The surface we want to cover is a short beta strand, the helices beside it and the loops around them, a patchwork of oily and charged side chains. It belongs to a protein annotated as a cytochrome P450 from Candidatus Lokiarchaeota, of which our sequence may be a single domain.

Here is the target: MKTFRKKDGGVIQLINKEKMMDWPVELPLIYIEYIRSERIESYGDAQKEVTKYLNSVLKDVAVPRLIEVLEGKNDEEIINALDRIENIANQNLDMARPIKPYLEDLIGKKNKDIKEKANNILELFRKEERRKELNKRRKKMKEKEDLFMQGKISAEEYADARKKYIEFRDNR

And here is our starting minibinder, 68 residues long: MRVRELEAERPPGYSRVFAMLMEVKGRNYLVRFLVRREGDAIVIKVDIVAVEDEEEAERLAKYALRRR

Predicted starting complex, target first:
């Protein structure tokens, strides 16, 4: 048992990750969802530590177990795992990031449902990359605007940065 | 993998139970999440029992478990 001591002297006892290695493949994820459904805020001062514990179970147990399923040969199990991975990615894309190479491998599969589901999850990563690039270019354009207003760069330099931002924004 | 929630009898000493029948790779499991609250103490335990079929899971879920 992993013990979390509340500031007022109460305790919370949750299972060690080592004990989960003998569980059925998908039980760690169901366990995480169950503990979250107990309204983590009701754990009082231990709430932050329980959240860290659940994130560690997700990262160190649930995600690796899902990857093992994706590497297997049972298409029905793969489809079910992809549905669970999509849920993880929608809630916290960074937790799903280690799965990305395995999703890319699945695009070459014959099964149309597997290919579609894997691609849908990969699209979440593409959208994140586009948002980050758009924001980066907006910040660059704003920096150039400020420099132009200060007389430190030419109007042409600012106009070029603005054109590049607009071209990227409008081109998808 | 199939997961179906079951009605379960609450074991002595626990304030809540959540029970499910879980099928993974052709094997069936009765899985119970058990919550015990004593004053400021919160203990959450997981009990997993391999079962032959749904009828066994339902039968076992209806009997109170000894605390482990």
């Amino acid at each position: 048992m992993k013990t979390f001591r509340k500031k007022d002297g109460g305790v919370i006892q949750l299972i060690n990750k080592e004990k989960m290695m003998d569980w059925p493949v998908e039980l760690p994820l169901i366990y995480i969802e169950y503990i979250r459904s107990e309204r983590i805020e009701s754990y009082g001062d231990a709430q932050k530590e329980v959240t860290k514990y659940l994130n560690s179970v997700l990262k160190d147990v649930a995600v690796p177990r899902l990857i093992e399923v994706l590497e297997g040969k049972n298409d029905e199990e793969i489809i079910n795992a992809l549905d669970r991975i999509e849920n993880i990615a929608n809630q916290n894309l960074d937790m799903a990031r280690p799965i990305k190479p395995y999703l890319e491998d699945l695009i070459g599969k014959k099964n149309k449902d597997i290919k579609e589901k894997a691609n849908n999850i990969l699209e979440l990563f593409r959208k994140e990359e586009r948002r980050k690039e758009l924001n980066k270019r907006r910040k660059k354009m704003k920096e150039k605007e400020d420099l132009f207003m200060q007389g430190k760069i030419s109007a042409e330099e600012y106009a070029d940065a603005r054109k590049k931002y607009i071209e990227f924004r409008d081109n998808r | 993998m199939r997961v179906r929630e079951l009605e379960a009898e609450r074991p002595p000493g626990y304030s809540r139970v959540f029970a499910m029948l879980m099928e993974v790779k052709g094997r069936n499991y009765l899985v119970r999440f058990l919550v015990r609250r004593e004053g400021d103490a919160i203990v959450i335990k997981v009990d997993i029992v391999a079962v032959e079929d749904e009828e066994e899971a339902e039968r076992l879920a209806k009997y109170a478990l000894r605390r482990r």

Every structure and every effect on binding here is computed rather than measured. Each design is made from the best one so far, which we call the incumbent.

We begin with R16A. The binder's R16, on its second strand, forms a salt bridge with target E38. The binder bearing R16A is predicted to stick far worse than the incumbent. No reliable bound arrangement emerges, perhaps because alanine has neither arginine's reach nor its charge.

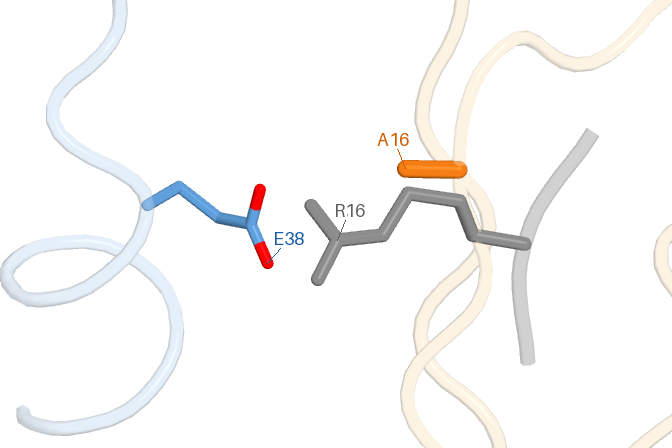
Binder edit R16A beside target E38, with the old side chain in gray, the new one in orange and the target in blue. Only one of the repeated predictions is pictured each time, with dashes for its possible hydrogen bonds; the text goes by what most predictions agree on, which may be fewer bonds.

Now take V46I, on the binder's fourth strand, where valine rests against target I15, W23 and Y31. The V46I variant is expected to bind much less strongly. It cannot be placed on the target with confidence. Isoleucine is only one carbon larger, so the fit here may already be snug.

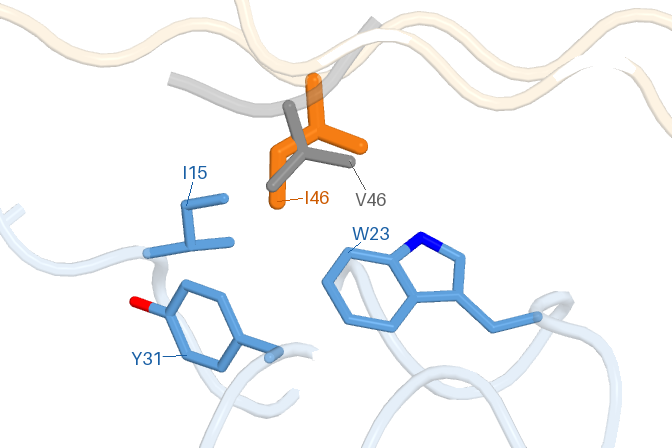
Binder edit V46I among target I15, W23 and Y31.

On the same strand, V43Q replaces a valine that lies against target Q13. With V43Q, predicted affinity increases. The glutamine keeps that contact, adds a hydrogen bond to Q13 and reaches the target's M1. An amide probably suits this polar neighbour better than a hydrocarbon does. This design becomes the incumbent.

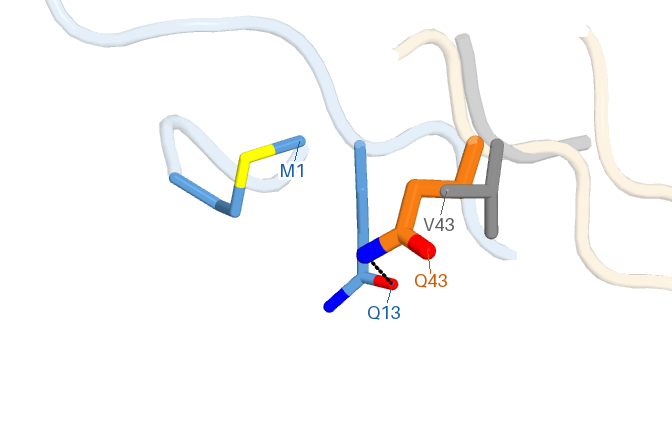
Binder edit V43Q with target M1 and Q13.

Next we have M20F together with Q43V. Binder M20, on the second strand, touches target I30, while Q43 meets target M1 and Q13. When the pair is introduced into the incumbent, modelled binding declines steeply. No convincing complex forms. Undoing the glutamine presumably costs something, and phenylalanine may crowd I30, but we cannot apportion the loss.

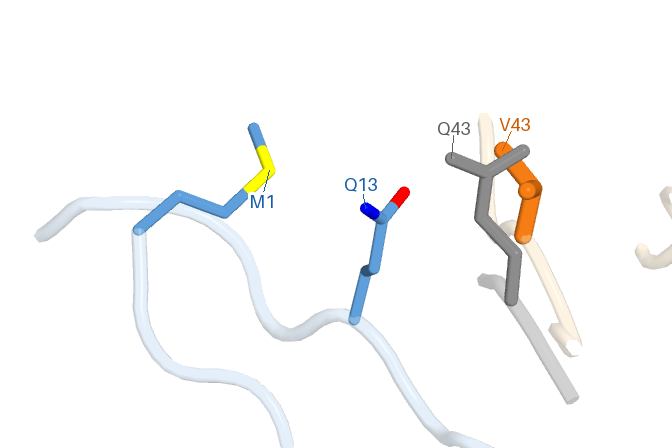
Binder edit Q43V with target M1 and Q13.

A41L changes a fourth-strand alanine that only grazes target V11. Carrying A41L, the binder is greatly improved in predicted binding over the incumbent. Leucine lies across target V11 and Q13, and elsewhere binder K25 picks up a contact with target E77. The longer side chain likely covers a part of the target's strand that alanine leaves bare. We carry L41 forward alongside Q43.

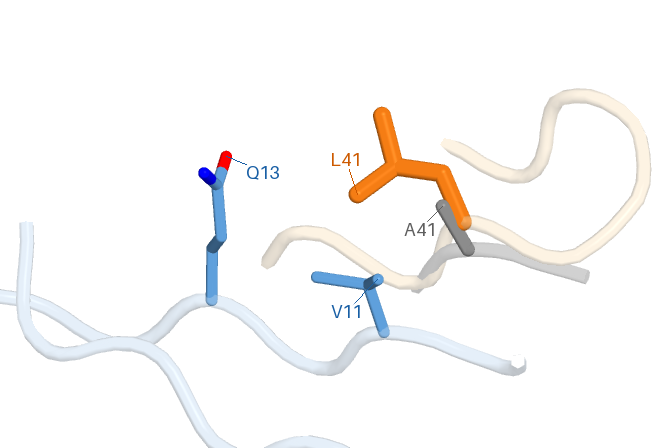
Binder edit A41L with target V11 and Q13.

What about I44R? Binder I44 hydrogen-bonds to target Q13, backbone to backbone, and its side chain meets target L14, I35 and E38. The binder bearing I44R is computed to hold on far more weakly than the incumbent. Its position becomes uncertain. Even with a glutamate nearby, a long, charged side chain probably fits badly against leucine and isoleucine.

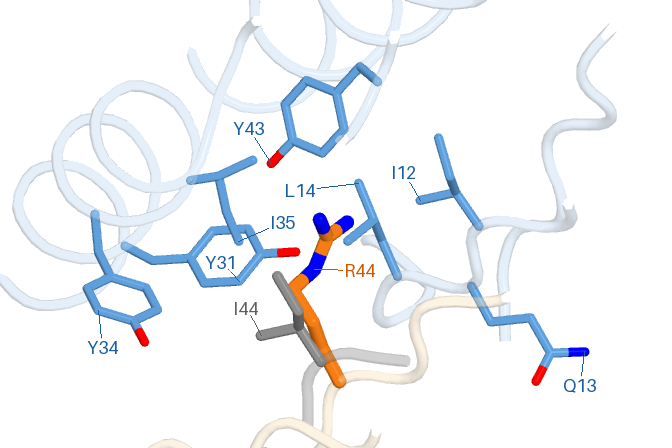
Binder edit I44R, laid onto the earlier pose, with target I12, Q13, L14, Y31, Y34, I35 and Y43.

We move to the binder's third strand for F33I. The phenylalanine sits against four helical residues of the target: L27, I30, Y31 and Y34. The F33I variant is predicted to bind less strongly. Isoleucine keeps only Y34, and other binder contacts shift, some gained and some lost. It seems too small to span the patch that the ring covers.

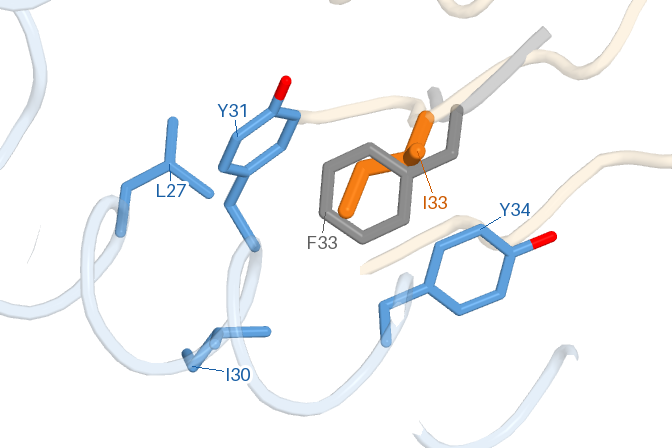
Binder edit F33I facing target L27, I30, Y31 and Y34.

The next design combines M1E and I42T. The binder's M1 leans on target E26. Its I42 pairs through the backbone with target V11 and Q13, and touches target S42. With these edits, affinity is expected to rise.

The new E1 has no lasting partner, while T42 keeps the backbone pairing and meets target E41. Binder R2 now forms salt bridges with target E26 and E77 and touches N80, while binder R16 gives up its bridge to E38. From this design alone we cannot credit either edit. Both pass into the new incumbent.

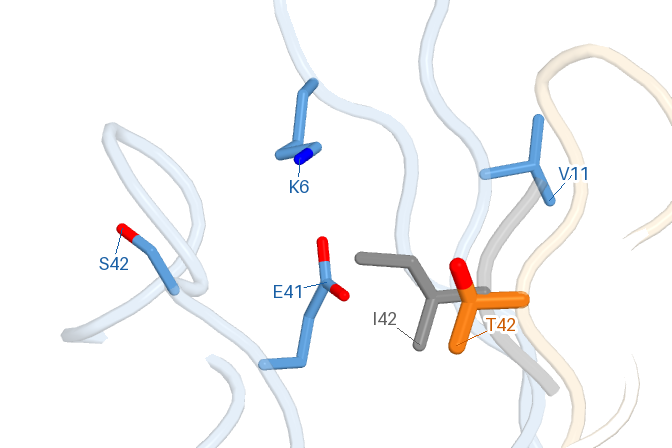
Binder edit I42T with target K6, V11, E41 and S42.

Consider R16H with I44P. Binder R16 now lies along target R39 and hydrogen-bonds to its backbone. Binder I44 still pairs with target Q13, and touches L14, I35 and I40. When both edits go into the incumbent, computed binding falls sharply. We get no dependable complex. Proline lacks the backbone NH used in strand pairing, and histidine is shorter than arginine, so either could be responsible.

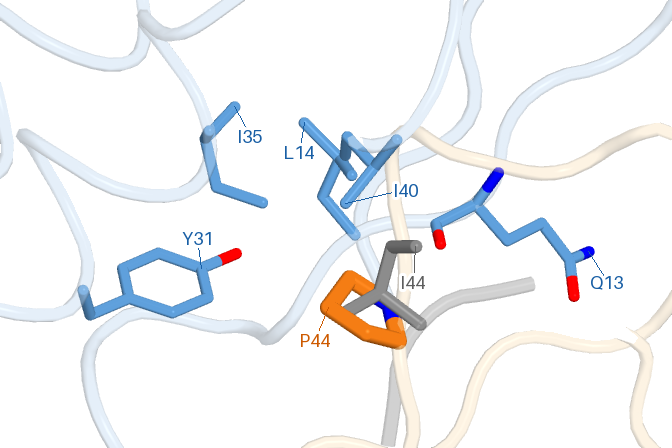
Binder edit I44P, laid onto the earlier pose, with target Q13, L14, Y31, I35 and I40.

T42I restores the original isoleucine in place of the threonine touching target E41. Carrying T42I, the binder is impaired in predicted binding relative to the incumbent. The backbone pairing survives and R16 regains its salt bridge, but binder V35 and R37 let go of target I40, and binder D40 leaves target G9. So threonine makes a contribution of its own, perhaps because a smaller, polar side chain lets the neighbouring target loop settle closer.

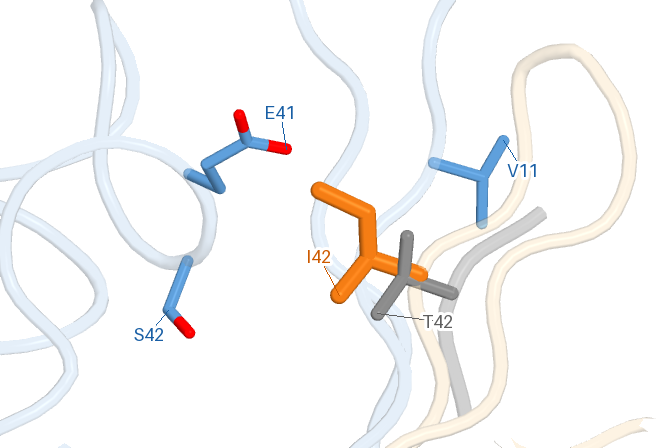
Binder edit T42I with target V11, E41 and S42.

F33Y adds a hydroxyl to the binder ring that covers target L27, I30, Y31 and Y34. The binder bearing F33Y is modelled as sticking much worse than the incumbent. It finds no trustworthy placement. The hydroxyl may lack room, or a hydrogen-bonding partner, in this largely nonpolar patch.

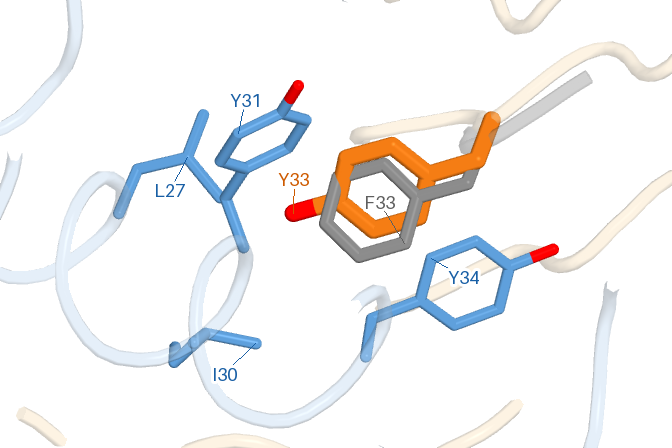
Binder edit F33Y, laid onto the earlier pose, with target L27, I30, Y31 and Y34.

Near the binder's N-terminus, R2L replaces the arginine that bridges target E26 and E77 and touches N80. The R2L variant is expected to bind less tightly. Leucine merely brushes target E26 and R84. Binder K25 loses its hydrogen bond to E77, and V35 and R37 again part from target I40, though R16 recovers its bridge. The likely cost is leaving two acidic groups without their shared positive partner.

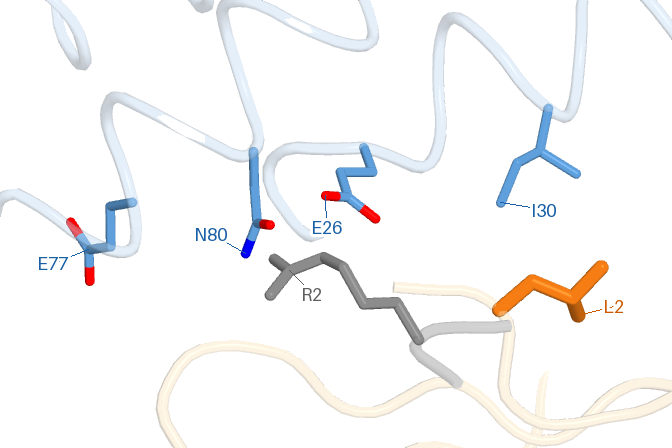
Binder edit R2L with target E26, I30, E77 and N80.

Back on the fourth strand, L41D exchanges the leucine lying over target V11 and Q13 for aspartate. With L41D, predicted affinity drops a long way. The binder has no well-defined seat on the target. Read together with the original alanine, this suggests that the position needs nonpolar bulk, which a short, charged side chain cannot supply.

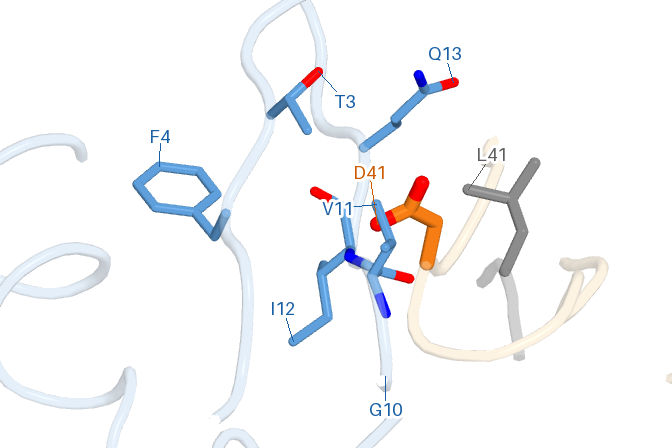
Binder edit L41D, laid onto the earlier pose, with target T3, F4, G10, V11, I12 and Q13.

R2I puts a beta-branched residue where the binder's arginine engages target E26, E77 and N80. When R2I enters the incumbent, modelled binding declines severely. Isoleucine rests on target I30, while binder V3 loses that contact. Binder E1 gains a backbone hydrogen bond with target E26, but K25 loses its bond to E77, and V35 leaves target I40. As with leucine, a greasy side chain apparently cannot stand in for the salt bridges.

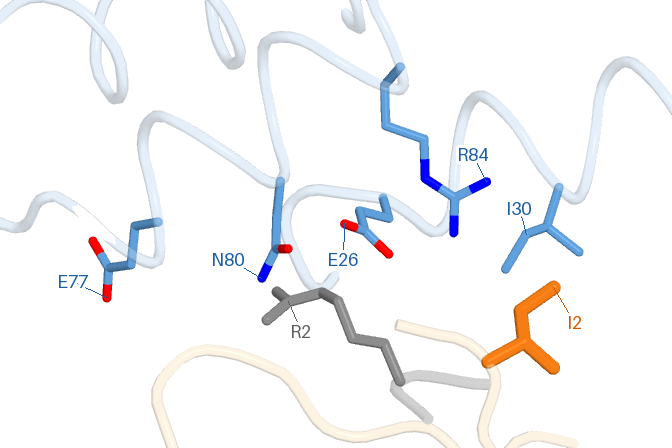
Binder edit R2I with target E26, I30, E77, N80 and R84.

F33H offers a different ring to target L27, I30, Y31 and Y34, the phenylalanine's partners. Carrying F33H, the binder is heavily impaired in computed binding compared with the incumbent. There is no reliable structure to inspect. Histidine is smaller and more polar, and alongside isoleucine and tyrosine it suggests a site suited to a broad, wholly nonpolar ring.

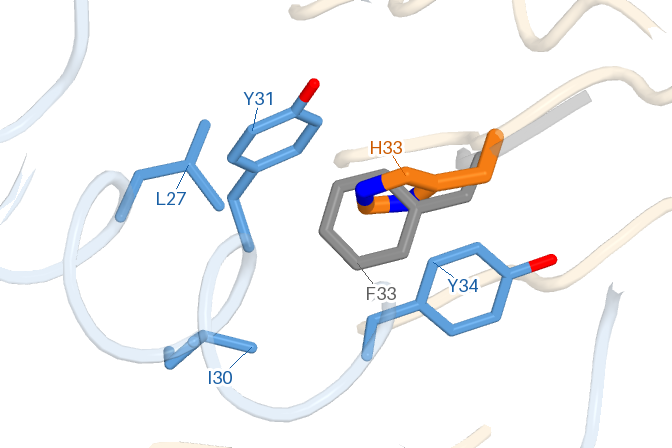
Binder edit F33H, laid onto the earlier pose, with target L27, I30, Y31 and Y34.

R16Y swaps in tyrosine for the binder arginine that runs along target R39 and bonds to its backbone. The binder bearing R16Y is predicted to stick far less well than the incumbent. Where it would sit is unresolved. Since alanine also fares badly, arginine's flexible reach and hydrogen-bonding tip probably matter, even without the bridge to target E38.

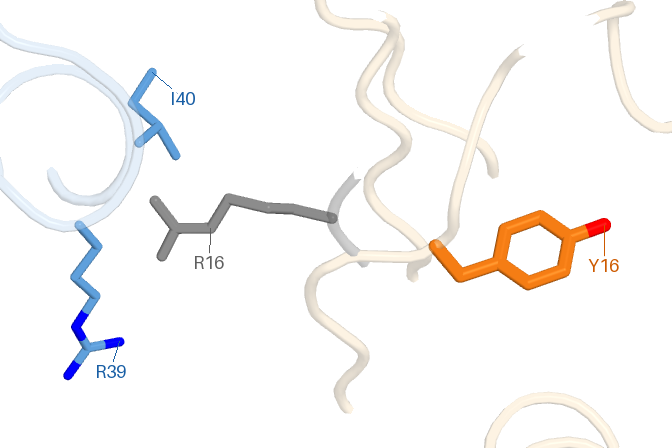
Binder edit R16Y, laid onto the earlier pose, with target R39 and I40.

The best design overall, then, carries M1E, A41L, I42T and V43Q. Its interface is modelled with confidence, and it is predicted to bind far better than the starting binder.

Here is its sequence: ERVRELEAERPPGYSRVFAMLMEVKGRNYLVRFLVRREGDLTQIKVDIVAVEDEEEAERLAKYALRRR

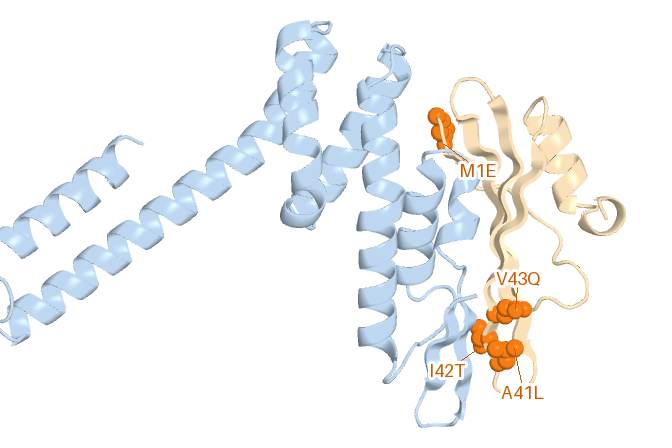
The whole final complex, with the target in pale blue, the binder in pale orange and the side chains that differ from the start as orange spheres.

So what does this target want? The predictions favor a binder strand that pairs with the backbone of target V11 and Q13. Along that binder strand, they favor nonpolar leucine at 41, small, polar threonine at 42, hydrogen-bonding glutamine at 43, isoleucine at 44 and compact valine at 46. Against the target's helical patch, they favor phenylalanine at binder position 33. They also favor two binder arginines, one at 2 for target E26 and E77 and one at 16 for the loop around target R39.

The binder changes they disfavor are charge at 41 or 44, extra bulk at 46, isoleucine at 42, a smaller or more polar residue at 33, and the loss of either arginine. Phenylalanine at 20 and proline at 44 are suspect too, though we see each only in the company of another edit.